# Shaping a nanobody against a DUF503 domain-containing protein

The target is a bacterial DUF503 domain-containing protein: MDDVRIYTGTLIADLLYSSARSLKERRGPLRAISQRLRNNDFAVAQVGPADRVQRVFLAVTAVSGREGLLQKRLDEAERIIFAGEFEVADLRRVITSETFHSY

The starting binder is a nanobody, numbered sequentially along its chain: EVQLVESGGGLVQAGGSLRLSCAASGSTIGGNHMGWYRQAPGKQRVVVASISSQDSANYSNSVKGRFTISRDNAKNTVYLQMNSLKPEDTAVYYCWLIPGGVPPYWGQGTQVTVSS

The two are predicted to dock like this:
């Protein structure tokens, strides 16, 4: 019997773009941060309410067989978010683990 | 039950420095993602500094180069060293701790007032 341990981590970012007056004005900055995250092999989705001009919620997910490596990946994602054009109103990390048994 | 207690706020003139402390009980701070929010009256709260379980630090653009977050696991305490303070840094500062998968914990806040 072999046990496979998997850690999945999601960084949920509540982002502010206070100078925007329309959804169009935040589209470029949102695309840029999302693309940089995808280029670093993160899964990225805009989540929650999509109709807020000055606020966007972004989910960024990674997977690893080791929790320490997962945390370092989430640190990289956070660094990318803080380097972008949005202010950060909130950050959450949701980490789950699973064990798969091989018979 | 996790409790966080902020201290070290006060009145300071522009250009001055303060060191905020956040003492934790009910959980160790090692291995946890922690940080500092601030909220000025009538404004949205914003994260000004964060420190990961791997001691990777991030800062909002408004405080980079002026503020430094650190922790002392032996004292179970997170610090925010605030240098070159400006009137726009005036706010209530809250520390937070996010143990994975659960709602974050906040302290009661400590007032920082920067006079010109």
């Amino acid at each position: 019997m072999d046990d496979v341990r998997i850690y999945t981590g999601t960084l949920i970012a509540d982002l502010l773009y206070s100078s925007a007056r329309s959804l169009k004005e935040r589209r470029g900055p949102l695309r840029a941060i999302s693309q940089r995250l995808r280029n670093n092999d993160f899964a990225v989705a805009q989540v929650g309410p999509a109709d807020r001009v000055q606020r966007v919620f972004l989910a960024v997910t990674a997977v690893s067989g080791r929790e320490g490596l997962l945390q370092k990946r989430l640190d990289e994602a956070e660094r990318i978010i803080f380097a972008g054009e949005f202010e950060v109103a909130d950050l959450r990390r949701v980490i789950t683990s699973e064990t798969f048994h091989s018979y | 039950e996790v409790q966080l207690v902020e201290s070290g706020g006060g009145l300071v003139q522009a250009g001055g420095s303060l060191r905020l402390s956040c003492a934790a009980s009910g959980s160790t701070i090692g291995g946890n993602h922690m940080g500092w929010y601030r909220q000025a009256p009538g404004k949205q709260r914003v994260v000004v500094a964060s420190i990961s379980s791997q001691d990777s630090a991030n800062y909002s653009n408004s405080v980079k180069g002026r503020f430094t977050i650190s922790r002392d696991n032996a004292k179970n305490t997170v610090y925010l060293q605030m240098n070159s303070l400006k009137p726009e840094d005036t706010a209530v500062y809250y520390c937070w701790l996010i143990p994975g998968g659960v709602p974050p914990y906040w302290g009661q806040g400590t007032q920082v007032t920067v006079s010109s």

All structures and binding outcomes here are computed, and none has been measured.

## Round 1: Position 33

Could you say whether changing the binder's histidine 33 to arginine favors binding? No, it is predicted to be unfavorable, so the starting design remains the reference, the best design so far.

His33, in the CDR1 loop, hydrogen-bonds to the target's helical Glu78 and rests against its strand residue Arg93. Arginine makes a salt bridge with Glu78 but brings positive charge close to Arg93, which may cancel the benefit. The binder's Ser50 and Gln54 also lose contacts.

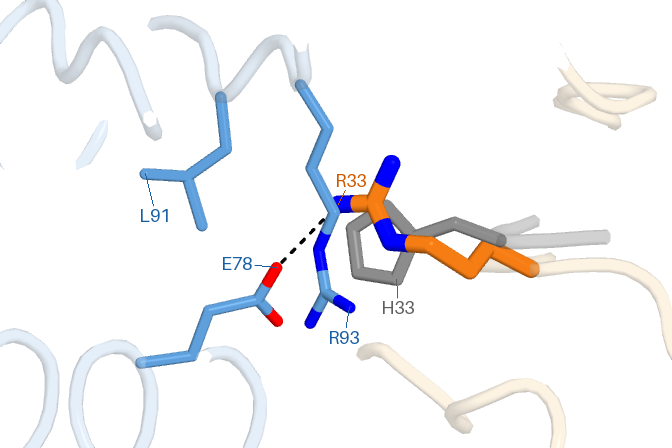
Histidine 33 (old, gray) to arginine (new, orange), with target Glu78, Leu91 and Arg93 in blue. In every panel, a dashed line is a polar contact in that particular model; the discussion ignores those that don't recur across predictions.

## Round 2: Position 56

Does changing serine 56 to valine in the binder's CDR2 cost us anything? No, predicted binding holds, and the reference stays.

Both side chains lie against the target's helical Asp75. A charged carboxylate probably offers valine's methyl groups little reward.

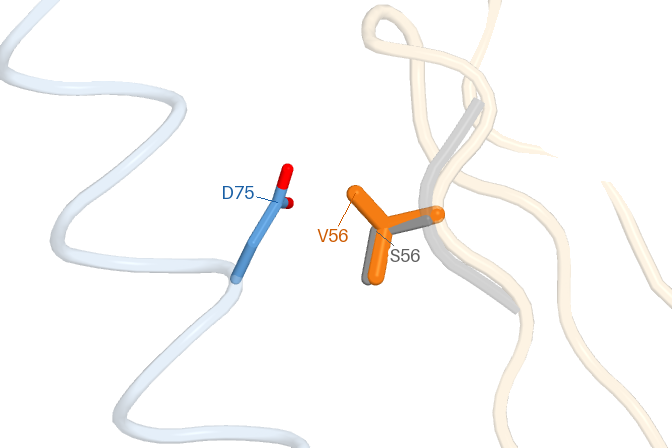
Serine 56 to valine, beside target Asp75.

## Round 3: Positions 33 and 104

May I ask whether changing the binder's histidine 33 to tryptophan and proline 104 to histidine is bad news? No, it is good news for predicted binding, and this becomes the reference.

Trp33 retains the hydrogen bond to the target's Glu78 and spreads its rings across Leu11, Leu91, Arg92 and Arg93, without adding charge. In CDR3, His104 keeps proline's contact with the target's Arg92 and adds a hydrogen bond to it. Either change, or both, could be responsible.

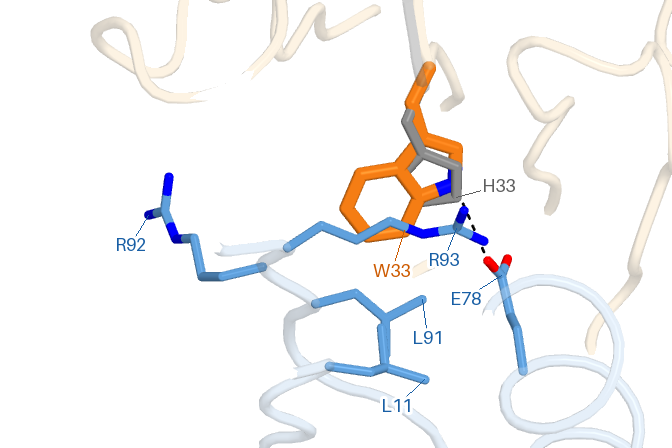
Histidine 33 to tryptophan, among target Leu11, Glu78, Leu91, Arg92 and Arg93.

## Round 4: Position 98

Should we worry that changing the binder's isoleucine 98 to glutamine might wreck binding? No, it is expected to enhance it, and the change joins the reference.

This CDR3 residue trades contact with the target's Arg92 for a hydrogen bond to the backbone of Arg93. An amide can pair with a strand's exposed backbone as isoleucine cannot, which likely explains the gain.

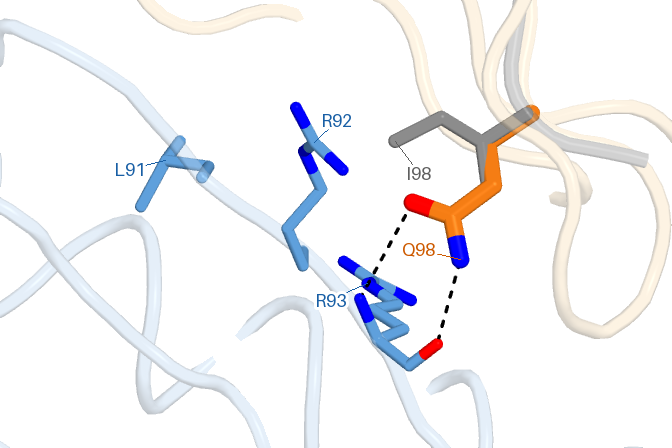
Isoleucine 98 to glutamine, near target Leu91, Arg92 and Arg93.

## Round 5: Position 56

Would changing the binder's serine 56 to valine improve on the present reference? No, the two are predicted to be roughly equal, so serine stays.

Valine again takes over the contact with the target's Asp75. The binder's Asn58 loses touch with target Glu78, and its Asn61 loses a hydrogen bond to the Gly84 backbone, at no apparent net cost.

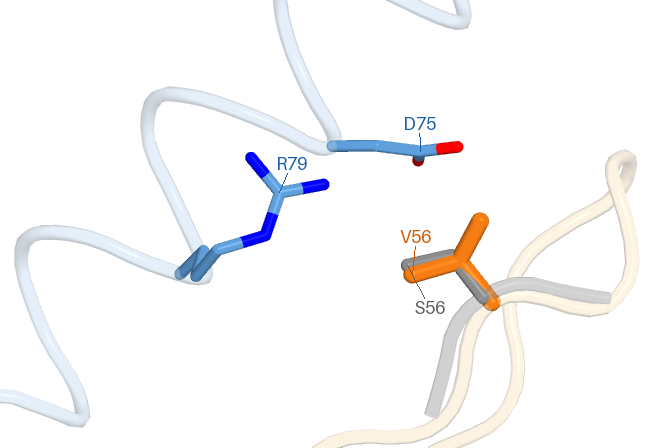
Serine 56 to valine, with target Asp75 and Arg79.

## Round 6: Positions 54 and 58

Could you tell me whether changing the binder's glutamine 54 to leucine and asparagine 58 to isoleucine is favorable? The pair is neutral in the predictions and is set aside.

Both sit in CDR2. Leu54 meets the target's helical Gln71 and Lys72, just as glutamine does. Asn58 touches target Glu78 and Phe82, while Ile58 also reaches Asp75 and Arg79. Broader contact evidently need not bring a computed gain.

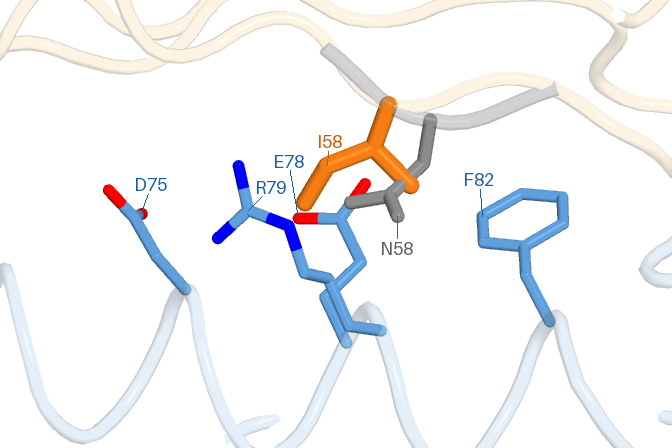
Asparagine 58 to isoleucine, against target Asp75, Glu78, Arg79 and Phe82.

## Round 7: Position 58

Is there a price for changing the binder's asparagine 58 to tyrosine? Yes, predicted binding drops, and the reference stands.

Tyrosine keeps asparagine's partners on the target, Glu78 and Phe82, adds Arg79, and hydrogen-bonds to the backbone of Asp75. The binder's Ser56 loses its contact with Asp75, but that also happens in the neutral round 6, so the contacts leave the decline unexplained.

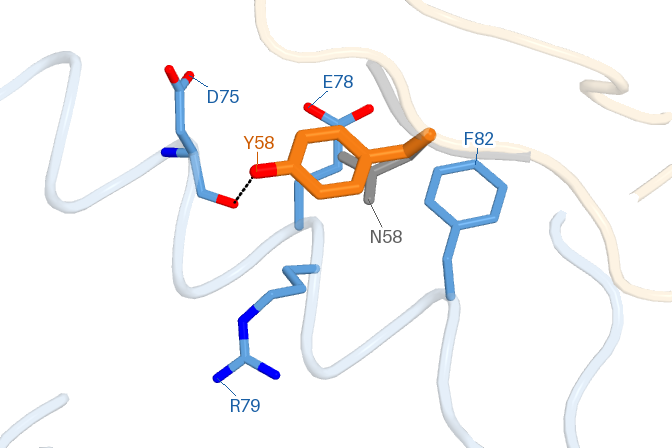
Asparagine 58 to tyrosine, with target Asp75, Glu78, Arg79 and Phe82.

## Round 8: Positions 54 and 56

Is it bad news to change the binder's glutamine 54 to leucine and serine 56 to valine? It is neither good nor bad for modelled binding, and neither change is kept.

Leu54 still lies against the target's Gln71 and Lys72, and Val56 against Asp75. This polar stretch of helix seems indifferent to these greasier neighbors.

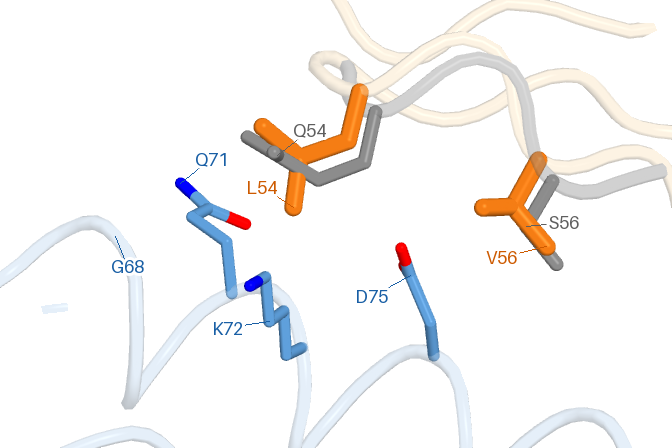
Glutamine 54 to leucine and serine 56 to valine, along target Gly68, Gln71, Lys72 and Asp75.

## Round 9: Position 58

Should we fear changing the binder's asparagine 58 to phenylalanine? No, it seems to leave predicted binding alone, and the reference is unchanged.

The ring extends asparagine's footprint from target Glu78 and Phe82 to Asp75 and Arg79. Since phenylalanine is tolerated, tyrosine's setback may stem from accommodating its hydroxyl rather than its ring.

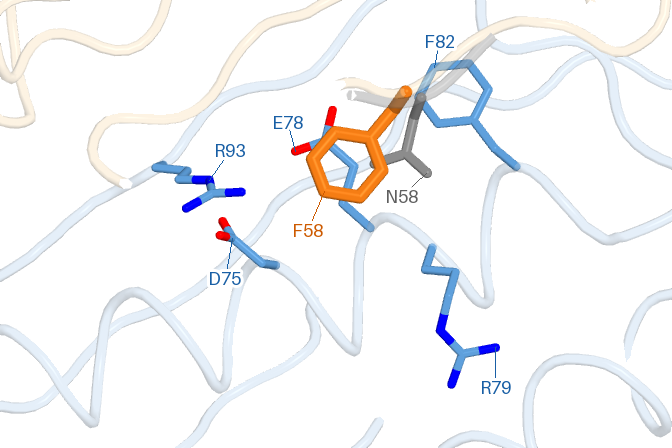
Asparagine 58 to phenylalanine, with target Asp75, Glu78, Arg79, Phe82 and Arg93.

## Round 10: Positions 98 and 104

Would changing both the binder's glutamine 98 and histidine 104 to tryptophan improve on the reference? No, it is a predicted step backward, and both are dropped.

Trp98 leans on the target's Arg93 and Ile95 but gives up the backbone hydrogen bond. Trp104, like histidine, touches Arg92. Losing that bond is a plausible cause, given round 4, though the two changes cannot be separated.

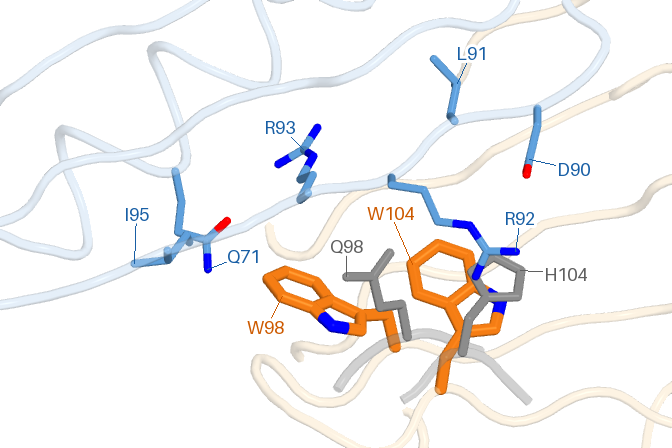
Glutamine 98 and histidine 104 to tryptophan, with target Gln71, Asp90, Leu91, Arg92, Arg93 and Ile95.

## Round 11: Positions 50, 53 and 59

Could you say whether changing the binder's serine 50 to asparagine, serine 53 to glycine and tyrosine 59 to lysine is favorable? No, the computed outcome is unfavorable, so the reference stays.

Within CDR2, Asn50 preserves serine's hydrogen bond to the target's Glu78. Position 53 loses a faint contact with Gln71, and position 59 only grazes Phe82 either way. These small differences do not account for the result.

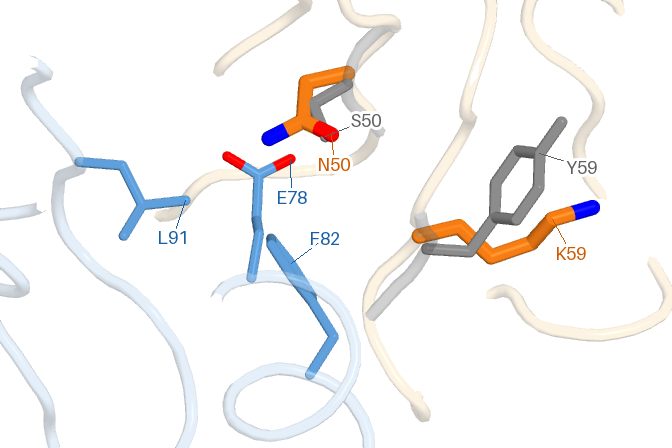
Serine 50 to asparagine and tyrosine 59 to lysine, with target Glu78, Phe82 and Leu91.

## Round 12: Positions 50, 52 and 56

Do we lose anything by changing the binder's serine 50 to asparagine, serine 52 to asparagine and serine 56 to isoleucine? Yes, predicted binding falls sharply, and all three are discarded.

Asn50 and Asn52 keep the serines' hydrogen bonds to target Glu78 and Asp75, respectively, and add some packing. Ile56, however, loses steady contact with the target. Three larger side chains may crowd CDR2 against the helix, but none can be blamed individually.

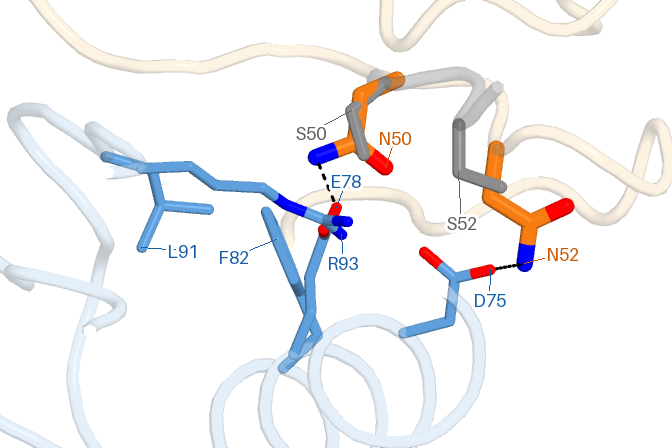
Serine 50 and serine 52 to asparagine, with target Asp75, Glu78, Phe82, Leu91 and Arg93.

## Round 13: Positions 53, 58 and 104

May I ask whether changing the binder's serine 53 to threonine, asparagine 58 to lysine and histidine 104 to tryptophan is bad news? Yes, very bad news for predicted binding, and the reference holds.

In the reference, these positions face the target's Gln71, its Glu78 and Phe82, and its Arg92, respectively. The variant cannot be placed reliably on the target, so its contacts are unknown. Lysine's charge near target Arg79 is only a guess at the cause.

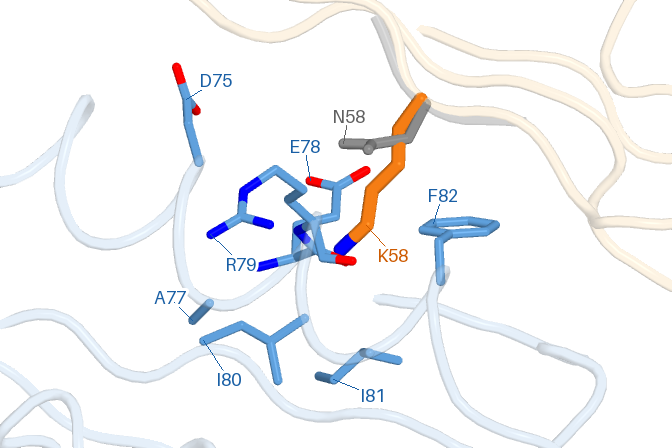
Asparagine 58 to lysine, laid onto the reference's pose beside target Asp75, Glu78, Arg79 and Phe82.

## Round 14: Positions 33, 52 and 58

Should we worry about changing the binder's tryptophan 33 to tyrosine, serine 52 to threonine and asparagine 58 to isoleucine? No, together they are expected to strengthen binding, and they form the new reference.

Tyr33 gives up the target's Leu11 and Arg92 but keeps Leu91, Arg93 and the hydrogen bond to Glu78. Thr52 retains serine's bond to Asp75 and now also nestles against it and Arg93. Ile58 again spans the helix from Asp75 to Phe82. A snugger overall fit is plausible, though no single change earns the credit.

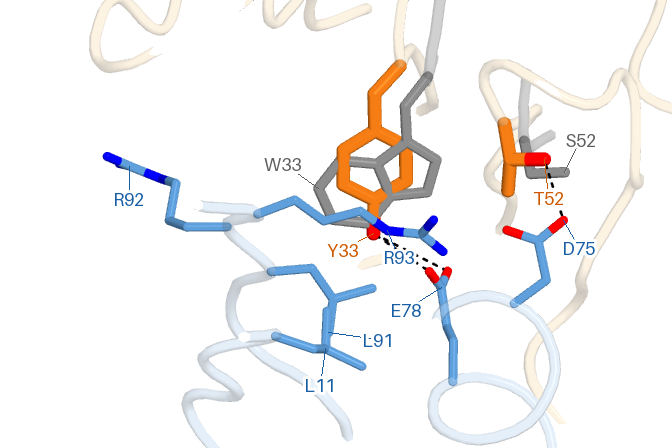
Tryptophan 33 to tyrosine and serine 52 to threonine, with target Leu11, Asp75, Glu78, Leu91, Arg92 and Arg93.

## Round 15: Positions 33, 58 and 101

Would changing the binder's tyrosine 33 to arginine, isoleucine 58 to asparagine and glycine 101 to glutamine be an improvement? No, it is predicted to be a large step backward and is not adopted.

Arg33 forms a salt bridge with the target's Glu78 and a hydrogen bond to the Leu91 backbone, but again sits near the positive Arg93. Asn58 retains only Phe82. In CDR3, where glycine skims Arg93, Gln101 bonds to the target's Ile95 backbone. As in round 1, the binder's Ser50 loses its bond to Glu78, suggesting that arginine contributes to the decline.

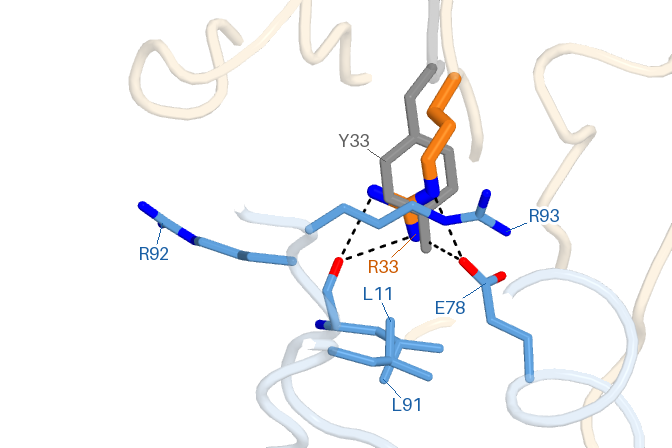
Tyrosine 33 to arginine, among target Leu11, Glu78, Leu91, Arg92 and Arg93.

## Round 16: Position 33

Could you tell me whether changing the binder's tyrosine 33 to glycine is favorable? No, it is computed to be unfavorable, so tyrosine stays.

Without a side chain, the position loses its hydrogen bond to the target's Glu78 and its contact with Leu91 and Arg93. This lone change suggests that tyrosine helps hold the interface together.

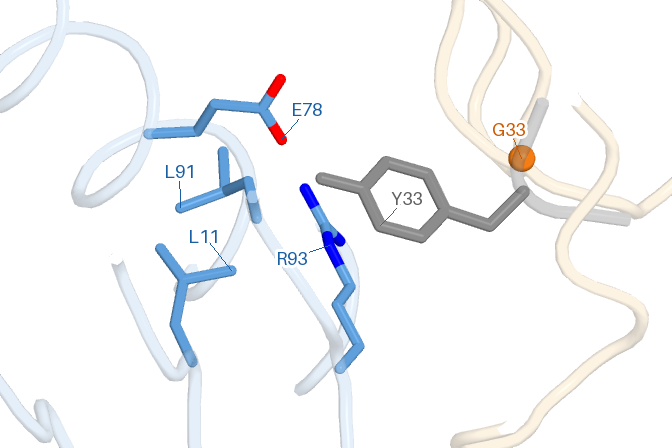
Tyrosine 33 to glycine, with target Leu11, Glu78, Leu91 and Arg93.

## What this target wants from a binder

The best design comes from round 14 and is predicted to bind far better than the start, with a confidently modelled interface. It carries the new residues Tyr33, Thr52, Ile58, Gln98 and His104: EVQLVESGGGLVQAGGSLRLSCAASGSTIGGNYMGWYRQAPGKQRVVVASITSQDSAIYSNSVKGRFTISRDNAKNTVYLQMNSLKPEDTAVYYCWLQPGGVPHYWGQGTQVTVSS

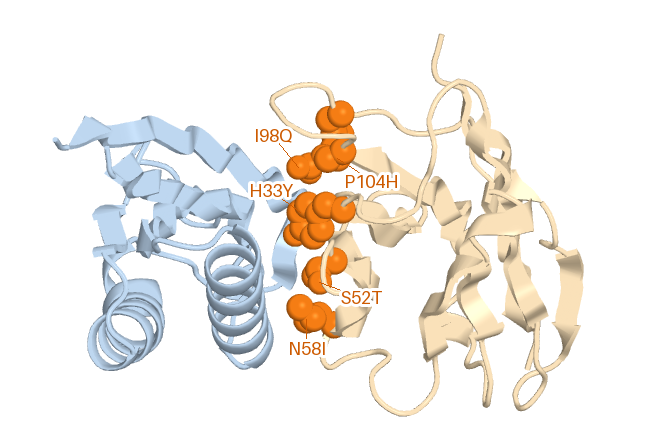
The final complex, with the target pale blue, the binder pale orange and side chains that differ from the start as orange spheres.

At binder position 33, the predictions favor an uncharged aromatic residue that hydrogen-bonds to target Glu78 while covering Leu91 and Arg93. At 98, they favor glutamine bonding to the Arg93 backbone. His104 lies against target Arg92, though its own contribution is never isolated.

Along the target's helix, the favored design uses small hydroxyl side chains: Ser50 for Glu78, Thr52 for Asp75, and Ser56 for Asp75 and Arg79. The binder's Ile58 covers target Phe82, although phenylalanine is also tolerated at 58. The framework, never varied, contributes too: the binder's Tyr37 and Arg45 engage target Asp90, and its Val47 pairs backbone to backbone with Val88.

The predictions argue against arginine or glycine at binder position 33, tyrosine at 58, tryptophan at both 98 and 104, and enlarging 50, 52 and 56 together. Leucine at 54 and valine at 56 bring no computed gain.